# Reading the interface of a minibinder for a PadR regulator

The surface this binder covers combines a helical patch of tyrosines and small residues with arginine-rich strands and loops. It belongs to a PadR family transcriptional regulator from Micromonospora.

Target sequence: MDLSEQTFLILSALADQPRHGYAVVREVDQMTDGRIRLRAGTLYGALDRLVAQGLIAPDHDEVEKGRLRRFYKLTDAGADAIRAESQRMAGAVRLAEERLSKRAARNTPRLGTTG

Starting 71-residue binder: GIEVDLDDFDLDLLTRRSRRRFKREVRRLERRYRREAAAAGASASVEAELLEALKAEAWPLYFELYWRDRQ

Backbone model:
């Protein structure tokens, strides 16, 4: 199953512990150094869809200052989805790095050493 | 400052009624947290902490309205 970058990061933010929605947004922001800032509707729509797909589940709710905070957890199926996508990404990264190394070798003289 | 960036919220996914309520309640929260910052001496670290508290309150408010609209 191919996961969008956004979905992969949301699931990853739930991989180590249950989190509520704003906490997921903060984790994704930190993971990407600010490149991805999830908007609230996008986040909650994605969470609803991921629950319906069985990749995450509600864990518990807290009420703070009269407001409901719903915590989500990664399911075993969600963990399997992340693992599969990570393996695909790792393969693509290895290919890219190998090709860039060959490019650098062709463009950079190796004659600076006696070896 | 202590201000919610409304661009962080997809307000178009709320009904017109919920969108108006969200904006109104967020402005009320902003005023409350600004008063708290002023009372606490308004240092940069205090404002940063209170801004995070404000956001932590605004996101569940959006969730509540989002969920209610879908009932």
């Amino acid at each position: 199953m191919d996961l969008s970058e956004q979905t992969f990061l949301i699931l990853s933010a739930l991989a180590d512990q249950p989190r509520h929605g704003y906490a997921v947004v903060r984790e994704v922001d930190q993971m990407t150094d600010g490149r991805i800032r999830l908007r609230a509707g996008t986040l909650y729509g994605a969470l609803d869809r991921l629950v319906a797909q069985g990749l995450i589940a509600p864990d518990h709710d807290e009420v703070e200052k009269g407001r409901l905070r719903r915590f989500y957890k990664l399911t075993d199926a969600g963990a399997d989805a992340i693992r599969a996508e990570s393996q695909r990404m790792a393969g693509a990264v290895r290919l890219a790095e190998e090709r860039l190394s060959k490019r650098a070798a062709r463009n950079t003289p190796r004659l600076g050493t006696t070896g | 400052g202590i201000e919610v960036d409304l661009d962080d919220f997809d307000l178009d996914l709320l009904t017109r009624r919920s969108r108006r309520r969200f904006k109104r309640e967020v402005r009320r929260l902003e005023r409350r947290y600004r008063r708290e910052a002023a009372a606490a001496g308004a240092s940069a670290s205090v404002e940063a902490e209170l801004l995070e508290a404000l956001k932590a309150e605004a996101w569940p408010l959006y969730f509540e309205l989002y969920w209610r609209d879908r009932q």

All structures and changes in binding described here are computational estimates, not measurements. Substitutions are always in the binder, and the residues they touch are the target's.

## The binder's loop and second helix

Trial 1. In the binder's loop, D8 forms a salt bridge with R37 and a backbone hydrogen bond with A40. On its second helix, F63 rests against Y44 and R70, while E64 grazes R67. Should D8Y with F63V and E64D be avoided?

Prediction: Yes, binding drops sharply. No reliable complex emerges, and the blame cannot be divided among the three.

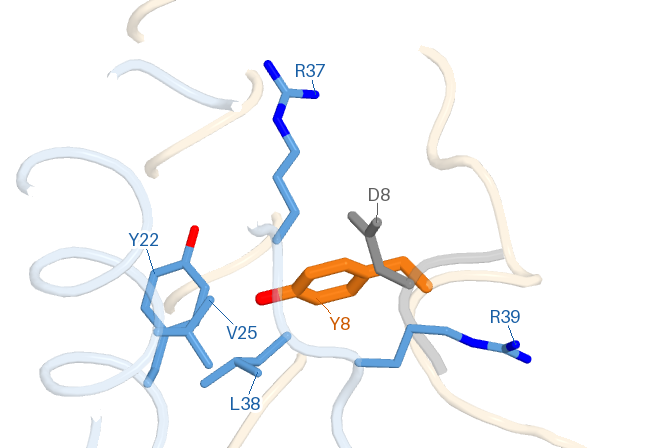
D8Y near target R37 and R39, with the old side chain gray, the new one orange and target residues blue. The close-ups each come from a single predicted structure, whose polar contacts are dashed; the text counts only contacts that most of the models share.

Trial 2. Binder D10 lies against R39 and G41, pairs with the charge of R39, and hydrogen-bonds to the G41 and T42 backbone and the T42 side chain. W59 nestles among Y22, V25, R39, A40, L43 and Y44, its backbone bonding to Y44. Y62 covers A40, G41 and Y44. Does D10F with W59Y and Y62S enhance affinity, reduce it or leave it alone?

Prediction: It greatly reduces affinity. The binder finds no convincing placement, perhaps because three well-connected residues change together.

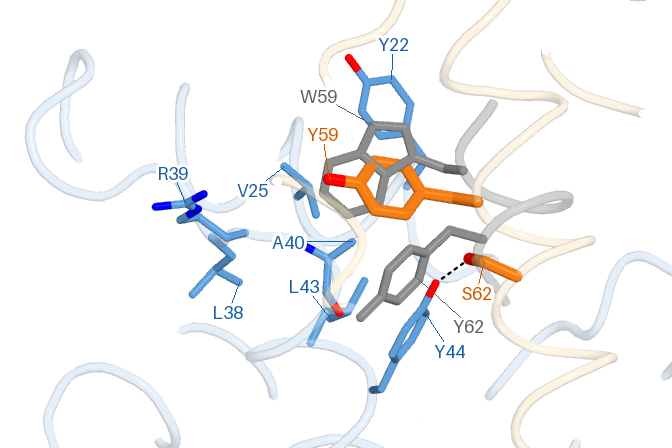
W59Y and Y62S beside target Y22, A40, L43 and Y44.

Trial 3. Binder E52 hydrogen-bonds to Y22. Is the E52H variant a poorer binder than the running best?

Prediction: No, it is about equivalent. Histidine keeps that bond and leans on R26, which suggests some latitude here. The starting design remains the running best.

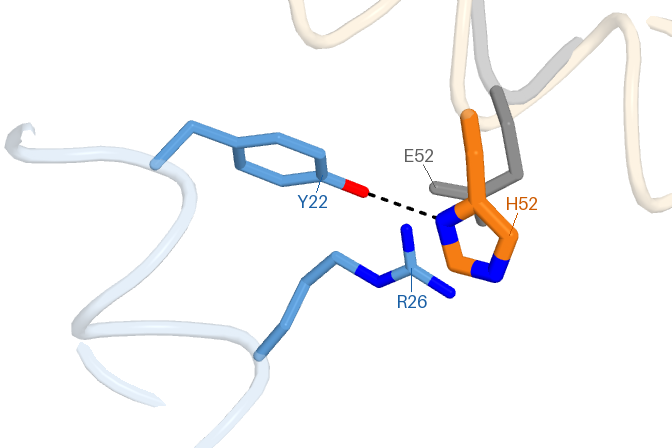
E52H beside target Y22 and R26.

Trial 4. Binder D10 and E52 bond to the R39–T42 stretch and Y22 respectively, and E57 forms a salt bridge with K65. Is D10L with E52M and E57M a gain-of-affinity combination?

Prediction: No, affinity falls steeply. The complex becomes uncertain, plausibly because greasy side chains cannot replace these polar bonds.

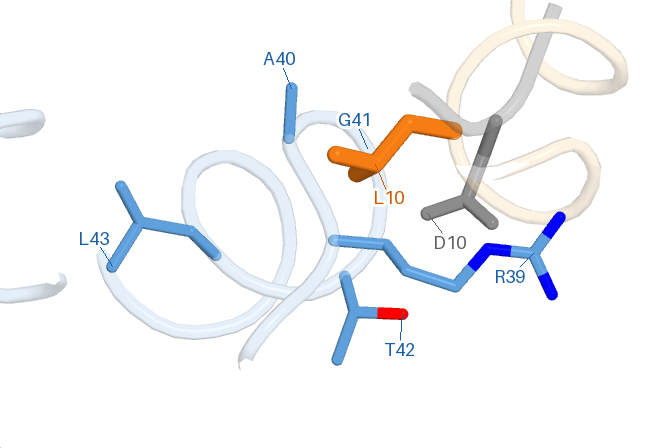
D10L, laid onto the earlier design's pose, near target R39, G41 and T42.

Trial 5. Binder D10 bonds to R39, G41 and T42, while Y66 lies against Y44. Should D10A with Y66F be avoided?

Prediction: Yes, binding weakens greatly. F66 still meets Y44, but A10 only brushes R39 and G41. The missing polar bonds are the likelier cause, though the pair is not separated.

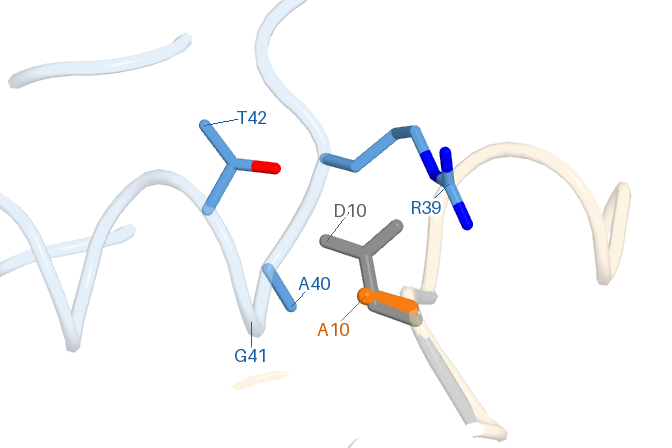
D10A beside target R39, G41 and T42.

## The pocket between target Y22 and Y44

Trial 6. Binder W59 fills the largely hydrophobic site around Y22, V25, A40, L43 and Y44. How would you categorise the effect of W59R on affinity?

Prediction: Strongly affinity-reducing. No dependable binding mode remains. Burying a positive charge here, close to target R39, is probably costly.

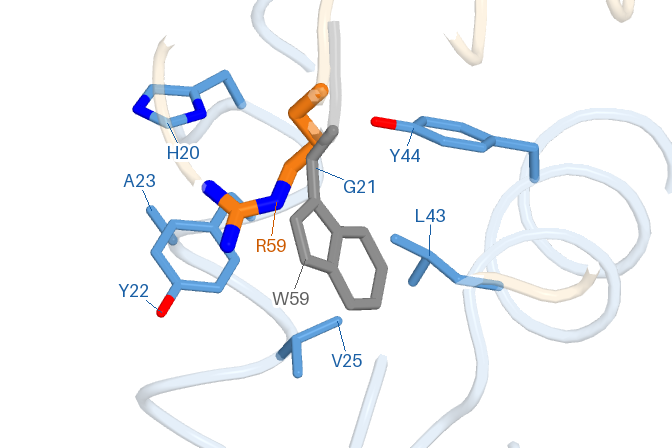
W59R, laid onto the earlier design's pose, near target Y22, V25 and Y44.

Trial 7. The rings of binder W59 reach both Y22 and Y44. Is the W59L variant a poorer binder than the running best?

Prediction: Yes, far poorer. Its placement is unresolved. Leucine is hydrophobic too, so greasiness alone seems insufficient.

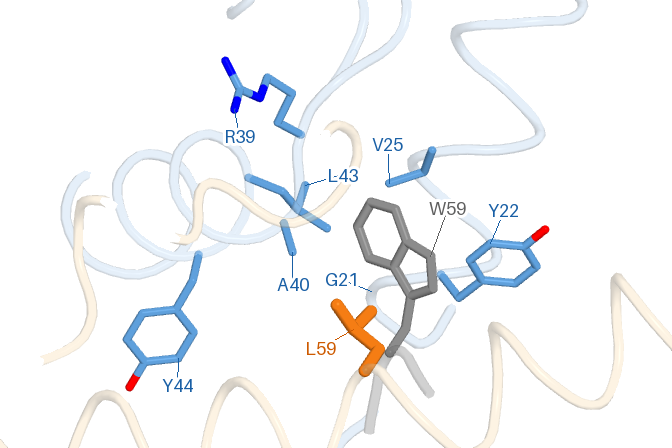
W59L among target Y22, V25, L43 and Y44.

Trial 8. Binder W59 also presses against the aliphatic V25 and L43. Is W59I a gain-of-affinity substitution?

Prediction: No, it reduces affinity sharply, again leaving no trustworthy complex. A short, branched side chain probably cannot fill the site as a broad ring does.

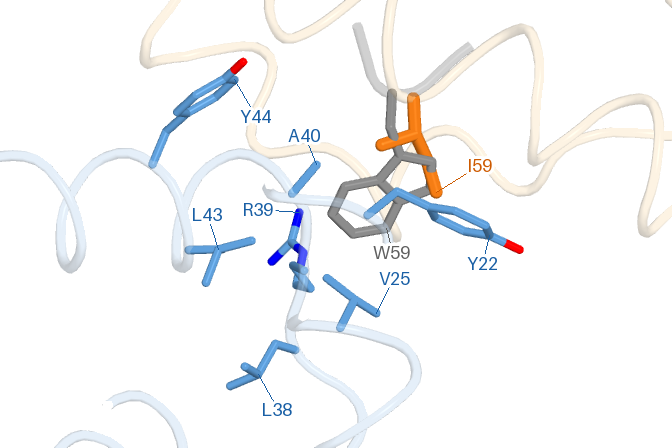
W59I among target V25, A40, L43 and Y44.

## The target's R39–T42 stretch and neighbouring strands

Trial 9. Binder D10 offers both a charge to R39 and hydrogen bonds to G41 and T42. Should D10N be avoided?

Prediction: Not necessarily; it is roughly neutral. Asparagine gives up the salt bridge and the bond to the T42 side chain, but keeps the packing and both bonds to the target backbone. Those may matter more than the charge.

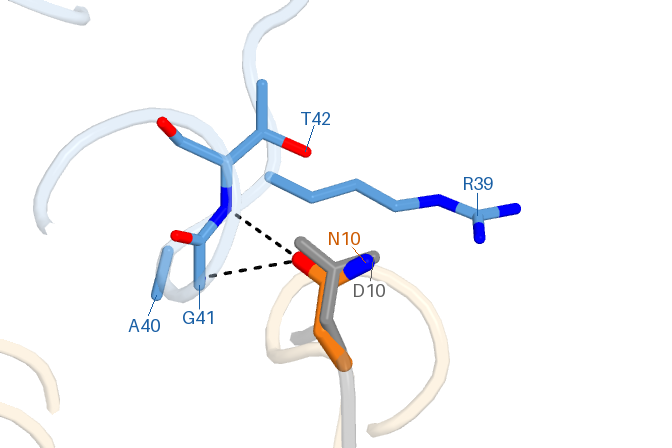
D10N beside target R39, G41 and T42.

Trial 10. Binder D10 bonds to the R39–T42 stretch, W59 occupies the pocket, and P60 touches R67 and R69. How would you categorise D10G with W59M and P60S?

Prediction: Affinity-reducing. G10 hardly reaches R39, and S60 keeps only R67. M59 touches G21, Y22, A40 and Y44 but misses V25 and L43. Lost hydrogen bonds and an underfilled pocket could both contribute.

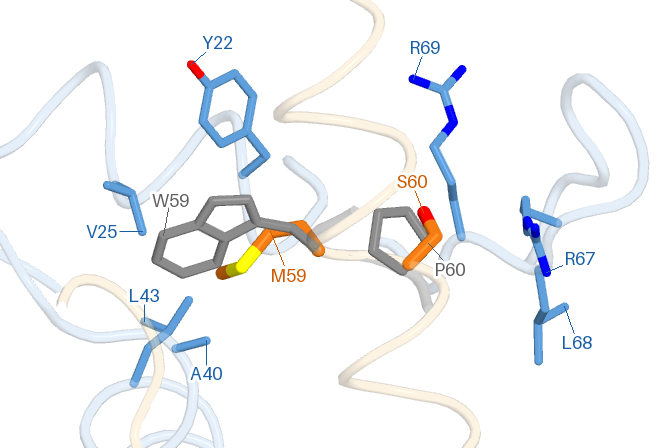
W59M and P60S with target Y22, A40, R67 and R69.

Trial 11. Binder L13 sits against G41, and E57 pairs with K65. Is the L13E, E57F variant a poorer binder than the running best?

Prediction: Yes, it is poorer. E13 makes no lasting contact, and F57 trades the salt bridge for packing against R67. Binder R21 also ends up near target R67, a potentially repulsive pairing.

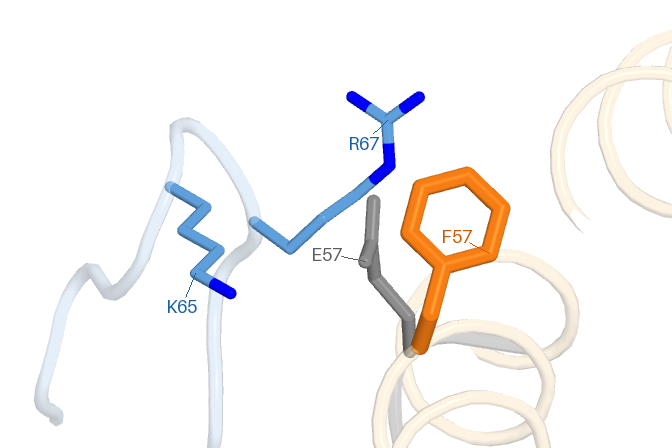
E57F near target K65 and R67.

## The second helix along target Y44 and R67–R70

Trial 12. Binder F63 rests on Y44 and R70. Is F63G a gain-of-affinity substitution?

Prediction: Yes, affinity improves, and this variant becomes the running best. Glycine scarcely touches Y44, but binder Y66 now reaches G45 and binder E25 pairs with R67, while binder A56 loses Y22 and R69. Removing the ring may let the helix settle more favourably.

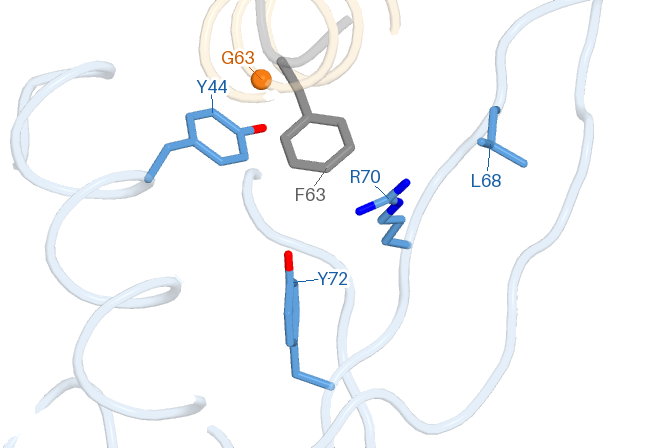
F63G beside target Y44 and R70.

Trial 13. In the running best, binder W59 contacts Y22, V25, R39, A40 and L43, P60 touches R69, and Y66 covers Y44 and G45. Should W59F with P60S and Y66W be avoided?

Prediction: No, it boosts binding, and all three are carried forward. F59 retains Y22, V25, A40, L43 and the backbone bond to Y44. S60 meets R67, W66 extends to D48, and binder E52 and A56 gain packing on Y22. A ring in the pocket and wider coverage nearby may explain the gain, but no substitution is isolated.

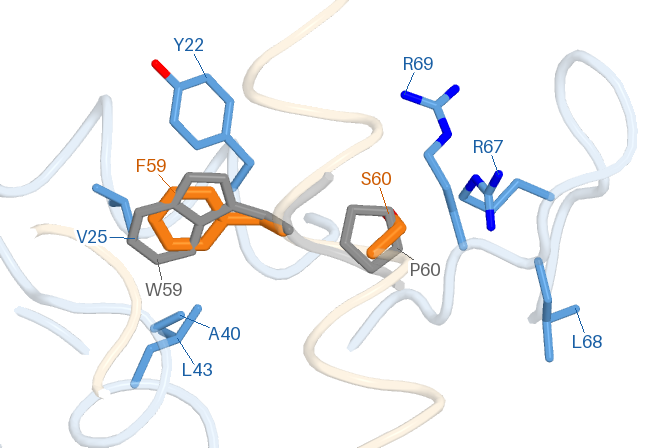
W59F and P60S with target Y22, V25, L43 and R67.

Trial 14. Binder D7 hydrogen-bonds to R39 through its backbone, and L61 touches R67. How would you categorise D7E with L61V?

Prediction: About affinity-neutral, so neither is kept. Both contacts survive, although binder E64 loses a salt bridge with R67. A backbone bond presumably depends little on side-chain length.

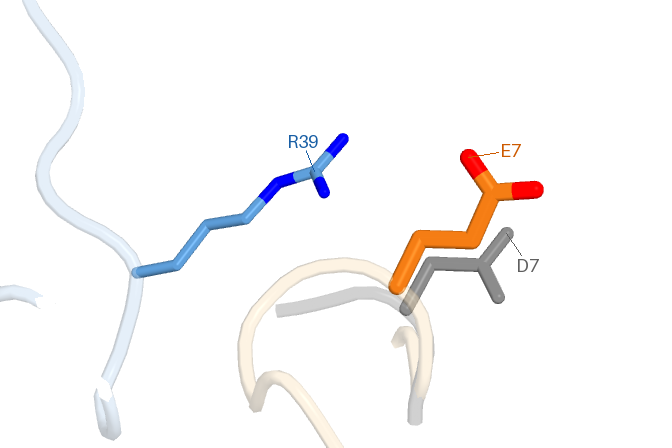
D7E beside target R39.

Trial 15. Binder S60 sits against R67. Is the S60R variant a poorer binder than the running best?

Prediction: Yes, it is poorer. Arginine reaches R67, L68 and R69 and bonds to the L68 backbone, but brings its positive charge close to R67. Salt bridges from binder E36 to K65 and binder E64 to R67 disappear. The electrostatic cost seems to outweigh the added contact.

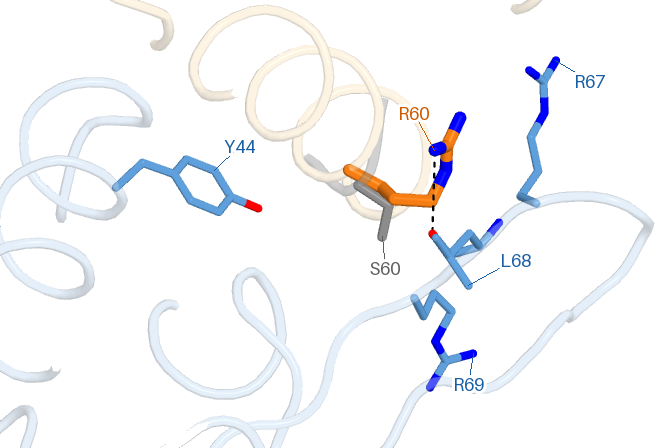
S60R beside target R67, L68 and R69.

Trial 16. Binder E57 now packs and forms a salt bridge with target R67, while binder W67 touches D48. Is E57D with W67R a gain-of-affinity combination?

Prediction: Yes, affinity improves, and both are kept. D57 pairs with R69, and binder W66 swaps packing on D48 for a hydrogen bond to it. The binder's new R67 lies against target R70 despite their like charges, so the contacts only partly explain the gain.

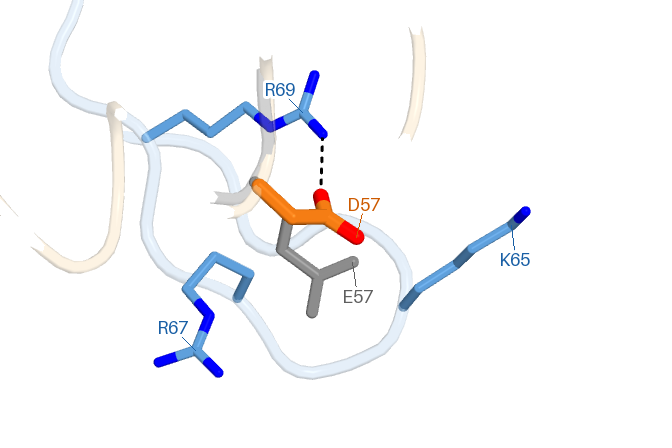
E57D near target K65, R67 and R69.

## What this surface wants

The overall best carries E57D, W59F, P60S, F63G, Y66W and W67R. It is predicted to bind far better than the start, with a confidently modelled interface.

Final sequence: GIEVDLDDFDLDLLTRRSRRRFKREVRRLERRYRREAAAAGASASVEAELLEALKADAFSLYGELWRRDRQ

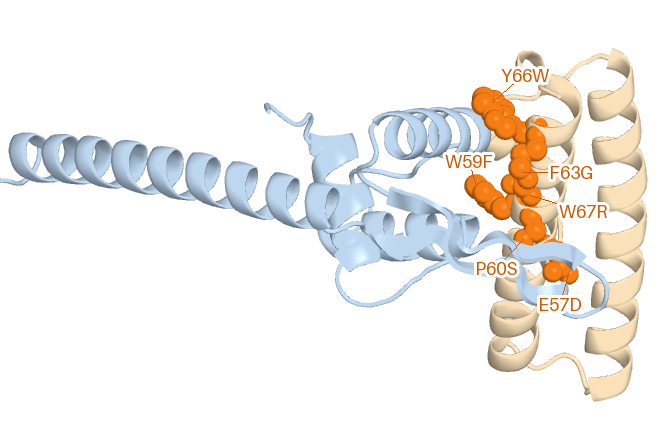
The final complex, with the target pale blue, the binder pale orange and side chains that differ from the start as orange spheres.

The predictions favor tryptophan or phenylalanine at binder position 59, filling the pocket by target Y22, V25, A40 and L43. At position 10 they favor aspartate or asparagine, bonding to the target's G41 and T42 backbone. Glycine is preferred to phenylalanine at 63. The best design also covers target Y44 with aromatics at 62 and 66, and meets target R69 and R67 with acids at 57 and 64, though these are not tested singly.

The predictions argue against arginine, leucine or isoleucine at binder position 59, and against arginine at 60. Nonpolar residues at 10 also look risky, although they appear only alongside other substitutions.